# Binding an acidic surface on a bacterial DUF3052 protein

How does a small protein hold on to a surface where acidic side chains, exposed backbone and nonpolar groups lie side by side? Burying nonpolar groups is generally favorable, but polar groups that give up their water need new partners. A bacterial DUF3052 domain-containing protein poses this problem, here to a minibinder of 91 residues.

Target sequence: MAGYSGTPLAKKLGIKNGFKVLIVNQPDHYFDLFDNFPEVEEGDEHEVLDFIHFFTTGKDELEEQLRFLKERMKKDGMLWVSWPKKASRIPTTVDENLVRSMALQNGLVDVKVCAVDDVWSGLKLVYRVKDR

Starting binder: MSARDKPKEPGLSGTEMLMLRHLVRILKRGVYSDRRLRKMPAEELLQRIVEWAERNGMTAKEAAKDPSLRREVERLGDEVAEAVIEFLRSQ

All structures and binding effects described here are computed, and none is measured.

The starting design, which is the first current lead, meets the target mainly through helix 1. Binder Thr15 hydrogen-bonds to target backbone, Leu18 and Met19 cover target Phe31 and Phe37, and binder His22 and Ile26 lie against target Asp28. Binder Arg21 and Arg29 form salt bridges with target Glu42 and Asp28, respectively.

## Trial 1: G14R and T15I

With G14R and T15I in helix 1, the design ranks far lower. Binder Gly14 only grazes the target, but Thr15 hydrogen-bonds to the backbone of target Pro38 and Val40. Isoleucine keeps threonine's branching and lacks its hydroxyl, a plausible cause of the loss. However, the variant cannot be placed reliably, and the arginine may contribute.

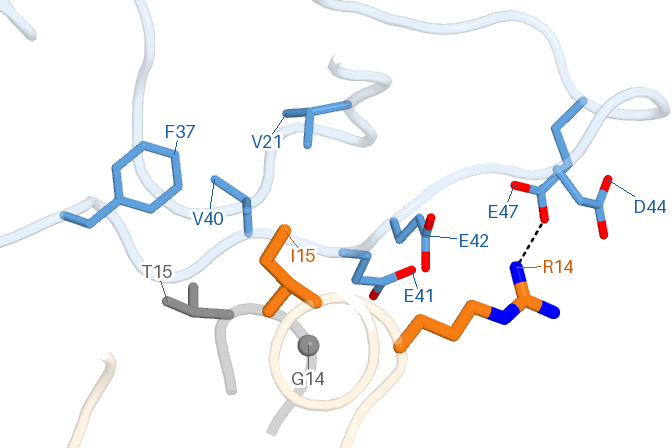
T15I and G14R near target Phe37, Val40 and Glu42, with old side chains gray, new ones orange and target residues blue. Only one of the repeated predictions is pictured each time, with dashes for its possible hydrogen bonds; the text follows the consensus of the predictions, so the two can differ.

## Trial 2: I26H

I26H, further along helix 1, is expected to hurt binding. Binder Ile26 rests against target Asp28. Histidine might seem a natural partner for an acid, but it is mostly uncharged at neutral pH, and its flat ring may fit less well. Its own contacts are uncertain.

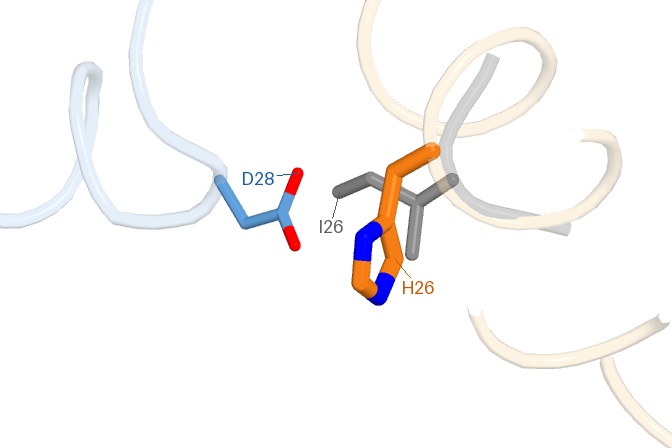
I26H beside target Asp28.

## Trial 3: T15L and H22R

Computed binding goes down sharply with T15L and H22R in helix 1. Binder His22 nestles among target Gln26, Asp28 and Phe31, hydrogen-bonding to Gln26 and the Asp28 backbone. Arginine probably cannot copy that compact geometry, while leucine removes the Thr15 hydroxyl. No dependable complex emerges to show which matters more.

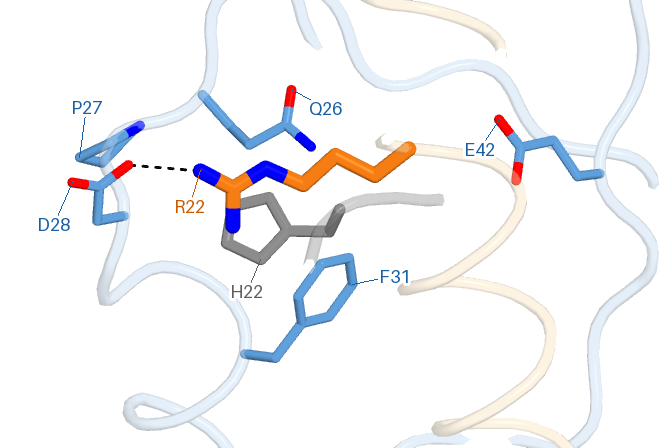
H22R with target Gln26, Asp28 and Phe31.

## Trial 4: P41H

P41H leaves the ranking about the same. Neither proline nor histidine at this binder loop position keeps in contact with the target, which fits the neutral result. The edit is not carried forward.

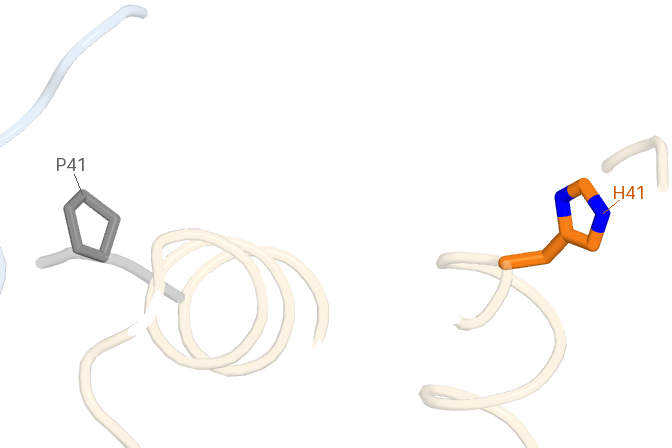
P41H, with the old binder laid onto the new pose and no target residue close enough to draw.

## Trial 5: G14W and M17Y

The modelled interface deteriorates when helix 1 takes G14W and M17Y. Binder Gly14 skims target Val40, Glu41 and Glu42, and binder Met17 just reaches Glu42. Large rings could add buried surface, but may be poorly suited to this acidic edge. Where they would settle is unclear.

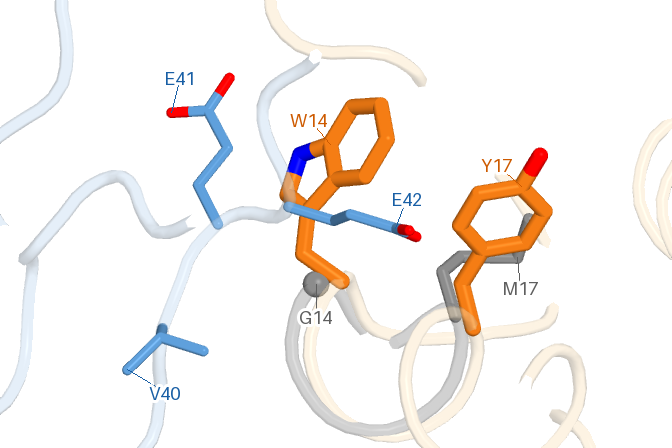
G14W and M17Y near target Val40, Glu41 and Glu42.

## Trial 6: G14Y and L18Y

The helix 1 pair G14Y and L18Y ranks lower. Binder Leu18 lies against target Ile23, Phe31, Phe37 and Glu42, a largely nonpolar setting. Tyrosine may crowd it or bury an unpaired hydroxyl, and the ring replacing Gly14 also needs room. Without a trustworthy pose, these remain inferences.

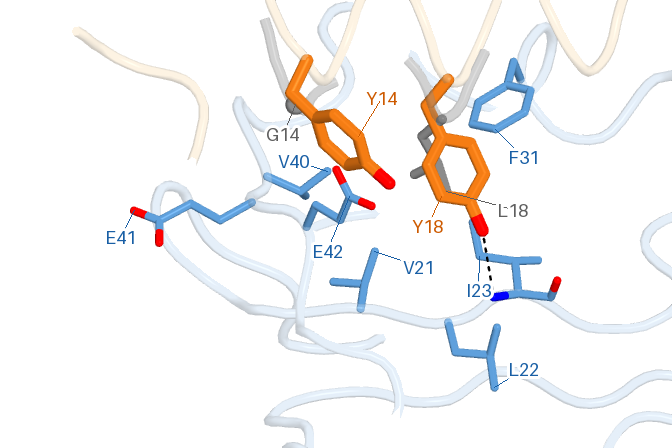
L18Y and G14Y with target Ile23, Phe31, Val40 and Glu42.

## Trial 7: L18A and I26F

Together, L18A and I26F in helix 1 are expected to hurt greatly. Alanine is probably too short to reach the nonpolar target residues that binder Leu18 covers, while phenylalanine enlarges the side chain facing target Asp28. The variant's placement is unresolved, and either edit could be responsible.

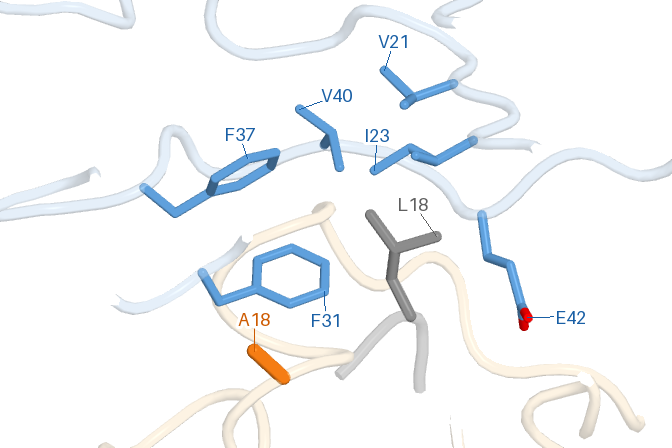
L18A, with the variant laid onto the earlier pose, near target Ile23, Phe31 and Phe37.

## Trial 8: L18W and H22Y

L18W and H22Y send computed binding far down. Binder Leu18 and His22, a turn apart on helix 1, both touch target Phe31. Enlarging both may overfill that space, and tyrosine is unlikely to reproduce histidine's hydrogen bonds. The new contacts cannot be assigned with confidence.

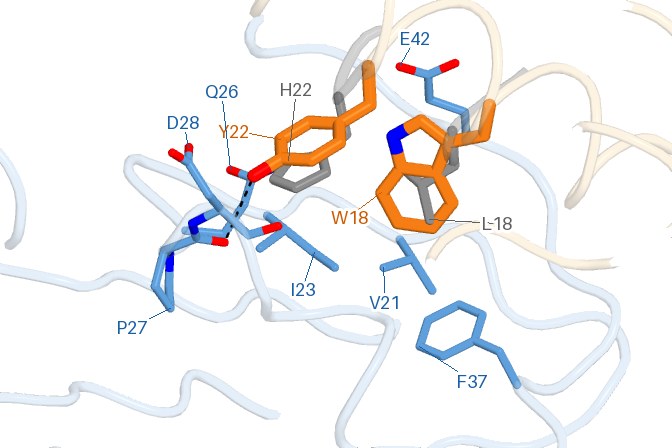
L18W and H22Y among target Ile23, Gln26, Asp28 and Phe37.

## Trial 9: R21Y and R25Y

The design ranks lower with R21Y and R25Y in helix 1. Binder Arg21 pairs with target Glu42, whereas binder Arg25 only brushes target Gln26. Tyrosine cannot form a salt bridge, so lost attraction to the acidic surface is a reasonable explanation, although the bound arrangement is uncertain.

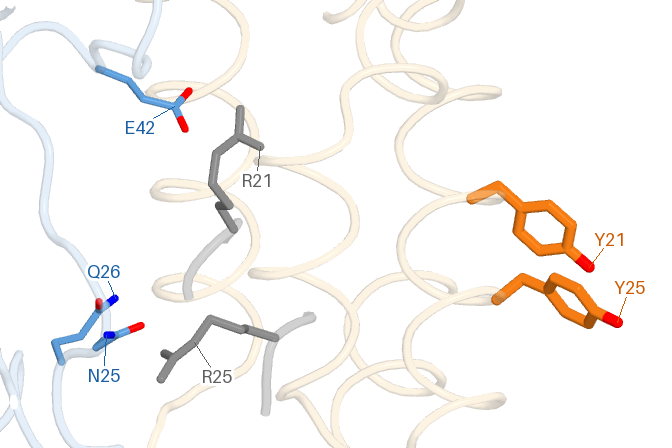
R25Y and R21Y, with the variant laid onto the earlier pose, near target Asn25, Gln26 and Glu42.

## Trial 10: H22W

With H22W alone, the modelled interface deteriorates. Tryptophan retains a ring NH, but is larger than histidine and lacks its acceptor nitrogen. No reliable pose results, yet this isolated edit suggests that histidine's size and bonding pattern suit the space among target Gln26, Asp28 and Phe31.

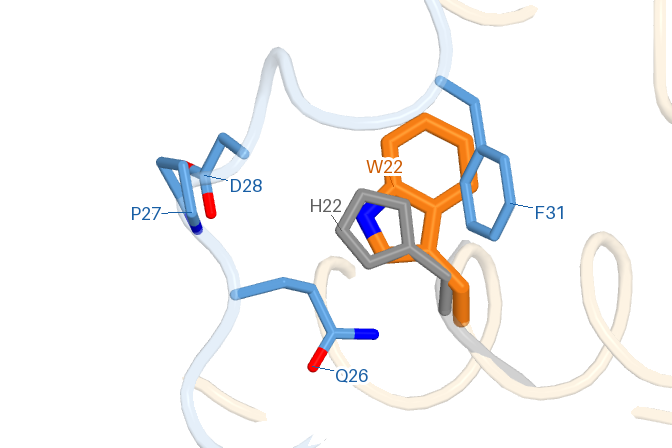
H22W beside target Gln26, Pro27, Asp28 and Phe31.

## Trial 11: T15K and R21L

T15K and R21L in helix 1 rank far lower. The binder gives up both the hydroxyl facing target backbone and the charge paired with target Glu42, and has no well-defined position on the target. Each replacement of Thr15 accompanies a large loss, though always alongside another edit.

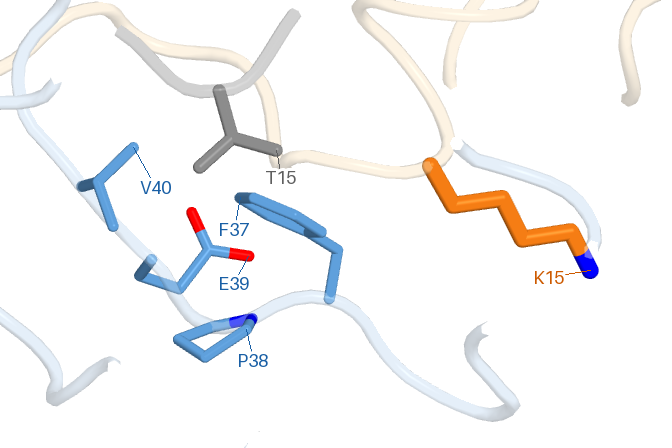
T15K, with the variant laid onto the earlier pose, beside target Phe37, Pro38, Glu39 and Val40.

## Trial 12: R36E and L76V

R36E in helix 2 and L76V in helix 5 make computed binding go up sharply. Neither position holds a target contact before or after, but the binder shifts its pose. Its Arg35 now meets target Glu45, and its Arg38 meets target Leu22 and Asp44, while its Leu18 leaves target Ile23 and Phe31. The benefit appears indirect, perhaps through how the helices sit together, and cannot be assigned to either edit. Both enter the current lead.

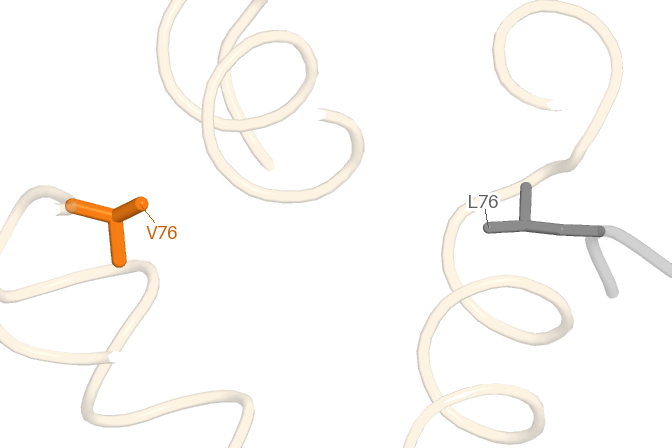
L76V, with the old binder laid onto the new pose and no target residue near enough to show.

## Trial 13: H22S and R75E

The modelled interface deteriorates badly with H22S in helix 1 and R75E in helix 5. Binder Ser22 still touches target Phe31 but loses histidine's hydrogen bonds. Binder Arg75 lies against target Asp32, whereas Glu75 hardly reaches it, possibly because like charges repel. Elsewhere, binder Leu18 regains target Phe31, and binder Arg38 leaves target Asp44.

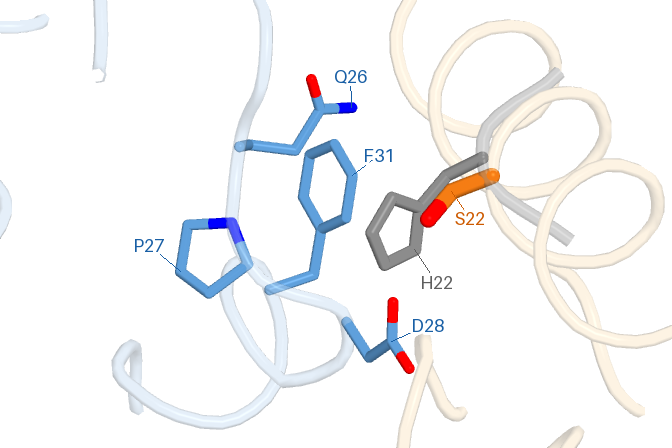
H22S with target Gln26, Asp28 and Phe31.

## Trial 14: R25G and R35V

R25G in helix 1 and R35V in helix 2 are expected to hurt severely. In the current lead, Arg25 leans on target Asn25 and hydrogen-bonds to the Gln26 backbone, while binder Arg35 touches target Glu45. These contacts vanish, and glycine may also loosen the helix. As the pose shifts, binder Arg38 loses target Leu22 and Asp44, and binder Leu18 trades target Glu42 for Ile23, Phe31 and Phe37. That nonpolar contact apparently does not compensate.

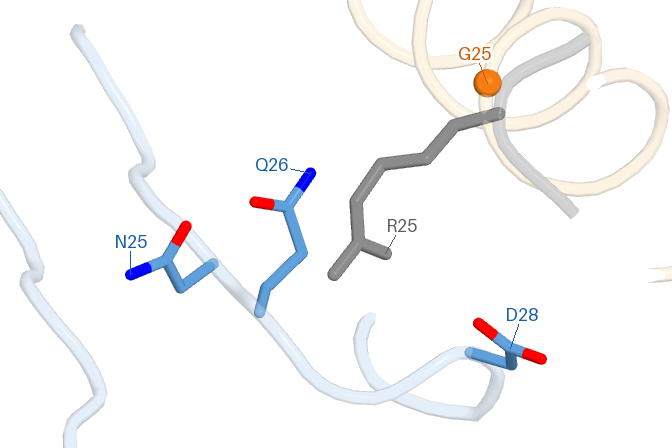
R25G near target Asn25, Gln26 and Asp28.

## Trial 15: V73A

V73A in helix 5 ranks higher. Neither valine nor alanine makes lasting contact with the target, so the contacts do not explain the gain. Alanine generally favors helices more than valine does and may steady the binder's fold. The edit joins the current lead.

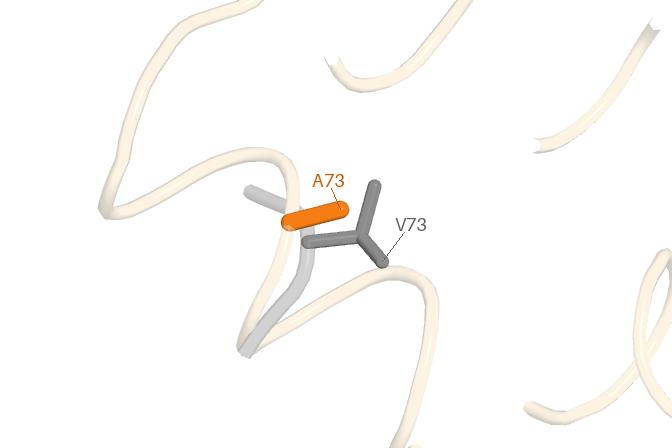
V73A, with no target residue close enough to draw.

## Trial 16: M19K and L37I

With M19K in helix 1 and L37I in helix 2, the modelled interface improves. Binder Met19 touches target Phe31 and Phe37, while Lys19 keeps only Phe31. Binder position 37 stays off the interface, and binder Arg38 loses target Leu22, so the contacts offer no clear reason. Lysine may suit the acidic surroundings while its carbon chain covers the ring, but the isoleucine could equally matter. Both edits are carried forward.

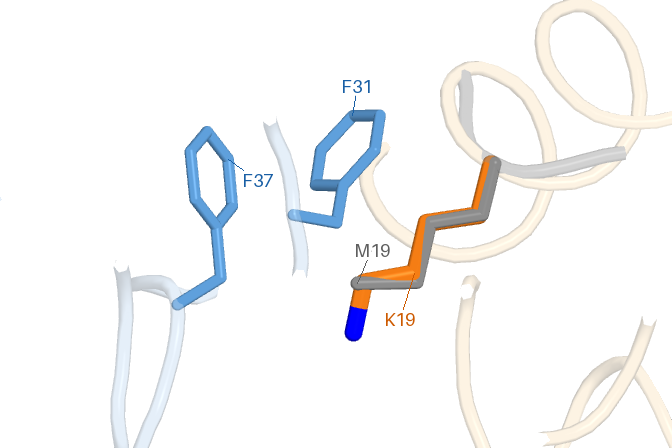
M19K beside target Phe31 and Phe37.

## Trial 17: M1R and L18F

Computed binding goes down with M1R at the binder's N-terminus and L18F in helix 1. Position 1 engages the target in neither form. Binder Leu18 touches target Val21 and Glu42, and Phe18 adds target Ile23, Phe31, Phe37 and Val40. Binder Arg38 also gains target Glu42, but binder Arg21 and Arg25 lose their packing against target Glu42 and Asn25, respectively. The ring may win its contacts at its neighbors' expense.

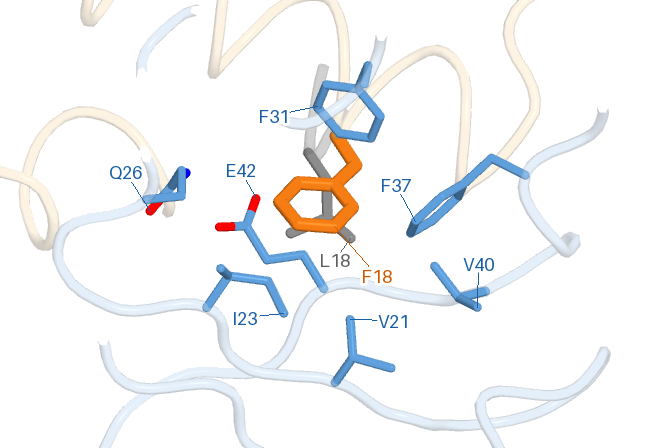
L18F among target Val21, Ile23, Phe31, Phe37, Val40 and Glu42.

## Trial 18: P10L

P10L leaves computed binding essentially unchanged. This binder loop position has no persistent target contact with either side chain. Binder Met17 and Arg38 pick up target Glu42 and Leu22, respectively, without evident benefit, and the current lead keeps its proline.

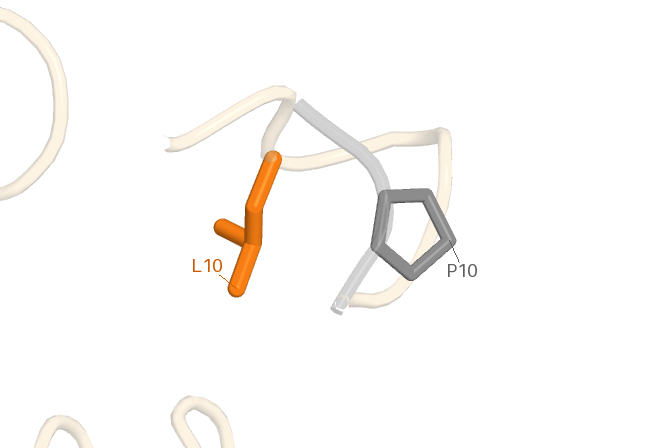
P10L, with the old binder laid onto the new pose and no target residue within drawing range.

## Trial 19: R29V and R75K

R29V in a loop and R75K in helix 5 rank lower. Valine removes binder Arg29's salt bridge to target Asp28. Binder Lys75 remains positive, yet only grazes target Asp32, losing the salt bridge made by arginine's longer, broader side chain. Binder Leu18 exchanges target Val21 for Ile23, Phe31 and Phe37. The lost charge pairs probably explain the decline, though their shares are unknown.

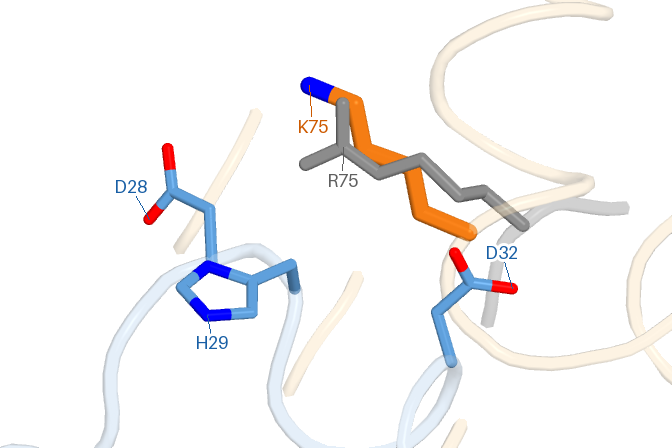
R75K near target Asp28, His29 and Asp32.

## The final design

The best design comes from trial 16. It carries M19K, R36E, L37I, V73A and L76V, ranks far higher than the start, and has a confidently predicted interface.

Final binder: MSARDKPKEPGLSGTEMLKLRHLVRILKRGVYSDREIRKMPAEELLQRIVEWAERNGMTAKEAAKDPSLRREAERVGDEVAEAVIEFLRSQ

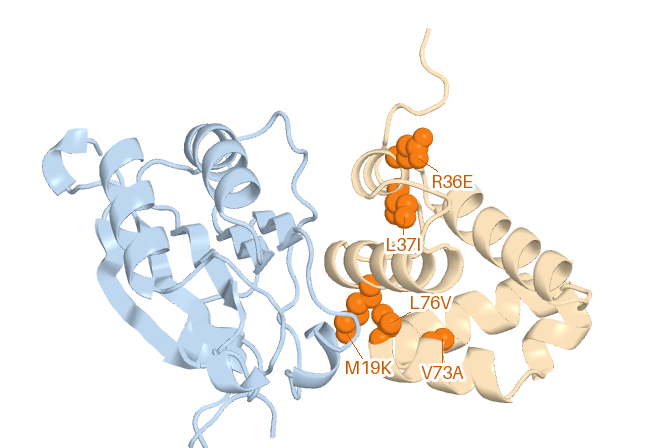
The whole final complex, with the target pale blue, the binder pale orange and side chains that differ from the start as orange spheres.

## What this target wants from a binder

The predictions favor a helix with compact hydrogen-bonding side chains: threonine at binder position 15 for the backbone of target Pro38 and Val40, and histidine at 22 for target Gln26 and the Asp28 backbone. Aliphatic chains supply packing, with binder Leu18 against target Val21, binder Lys19 against target Phe31, and binder Ile26 against target Asp28.

Around this center, the predictions favor arginines. Binder Arg21, Arg29 and Arg75 pair with target Glu42, Asp28 and Asp32, respectively. Binder Arg35 and Arg38 share target Glu45, and binder Arg25 bonds to the backbone of target Gln26. Positions without target contacts also deserve attention, as V73A shows.

The predictions disfavor removing these arginines, replacing Thr15 or His22, and adding bulky aromatics to helix 1, although much of that evidence comes from paired edits. Extra nonpolar contact is not expected to help when it costs the surrounding hydrogen bonds and salt bridges.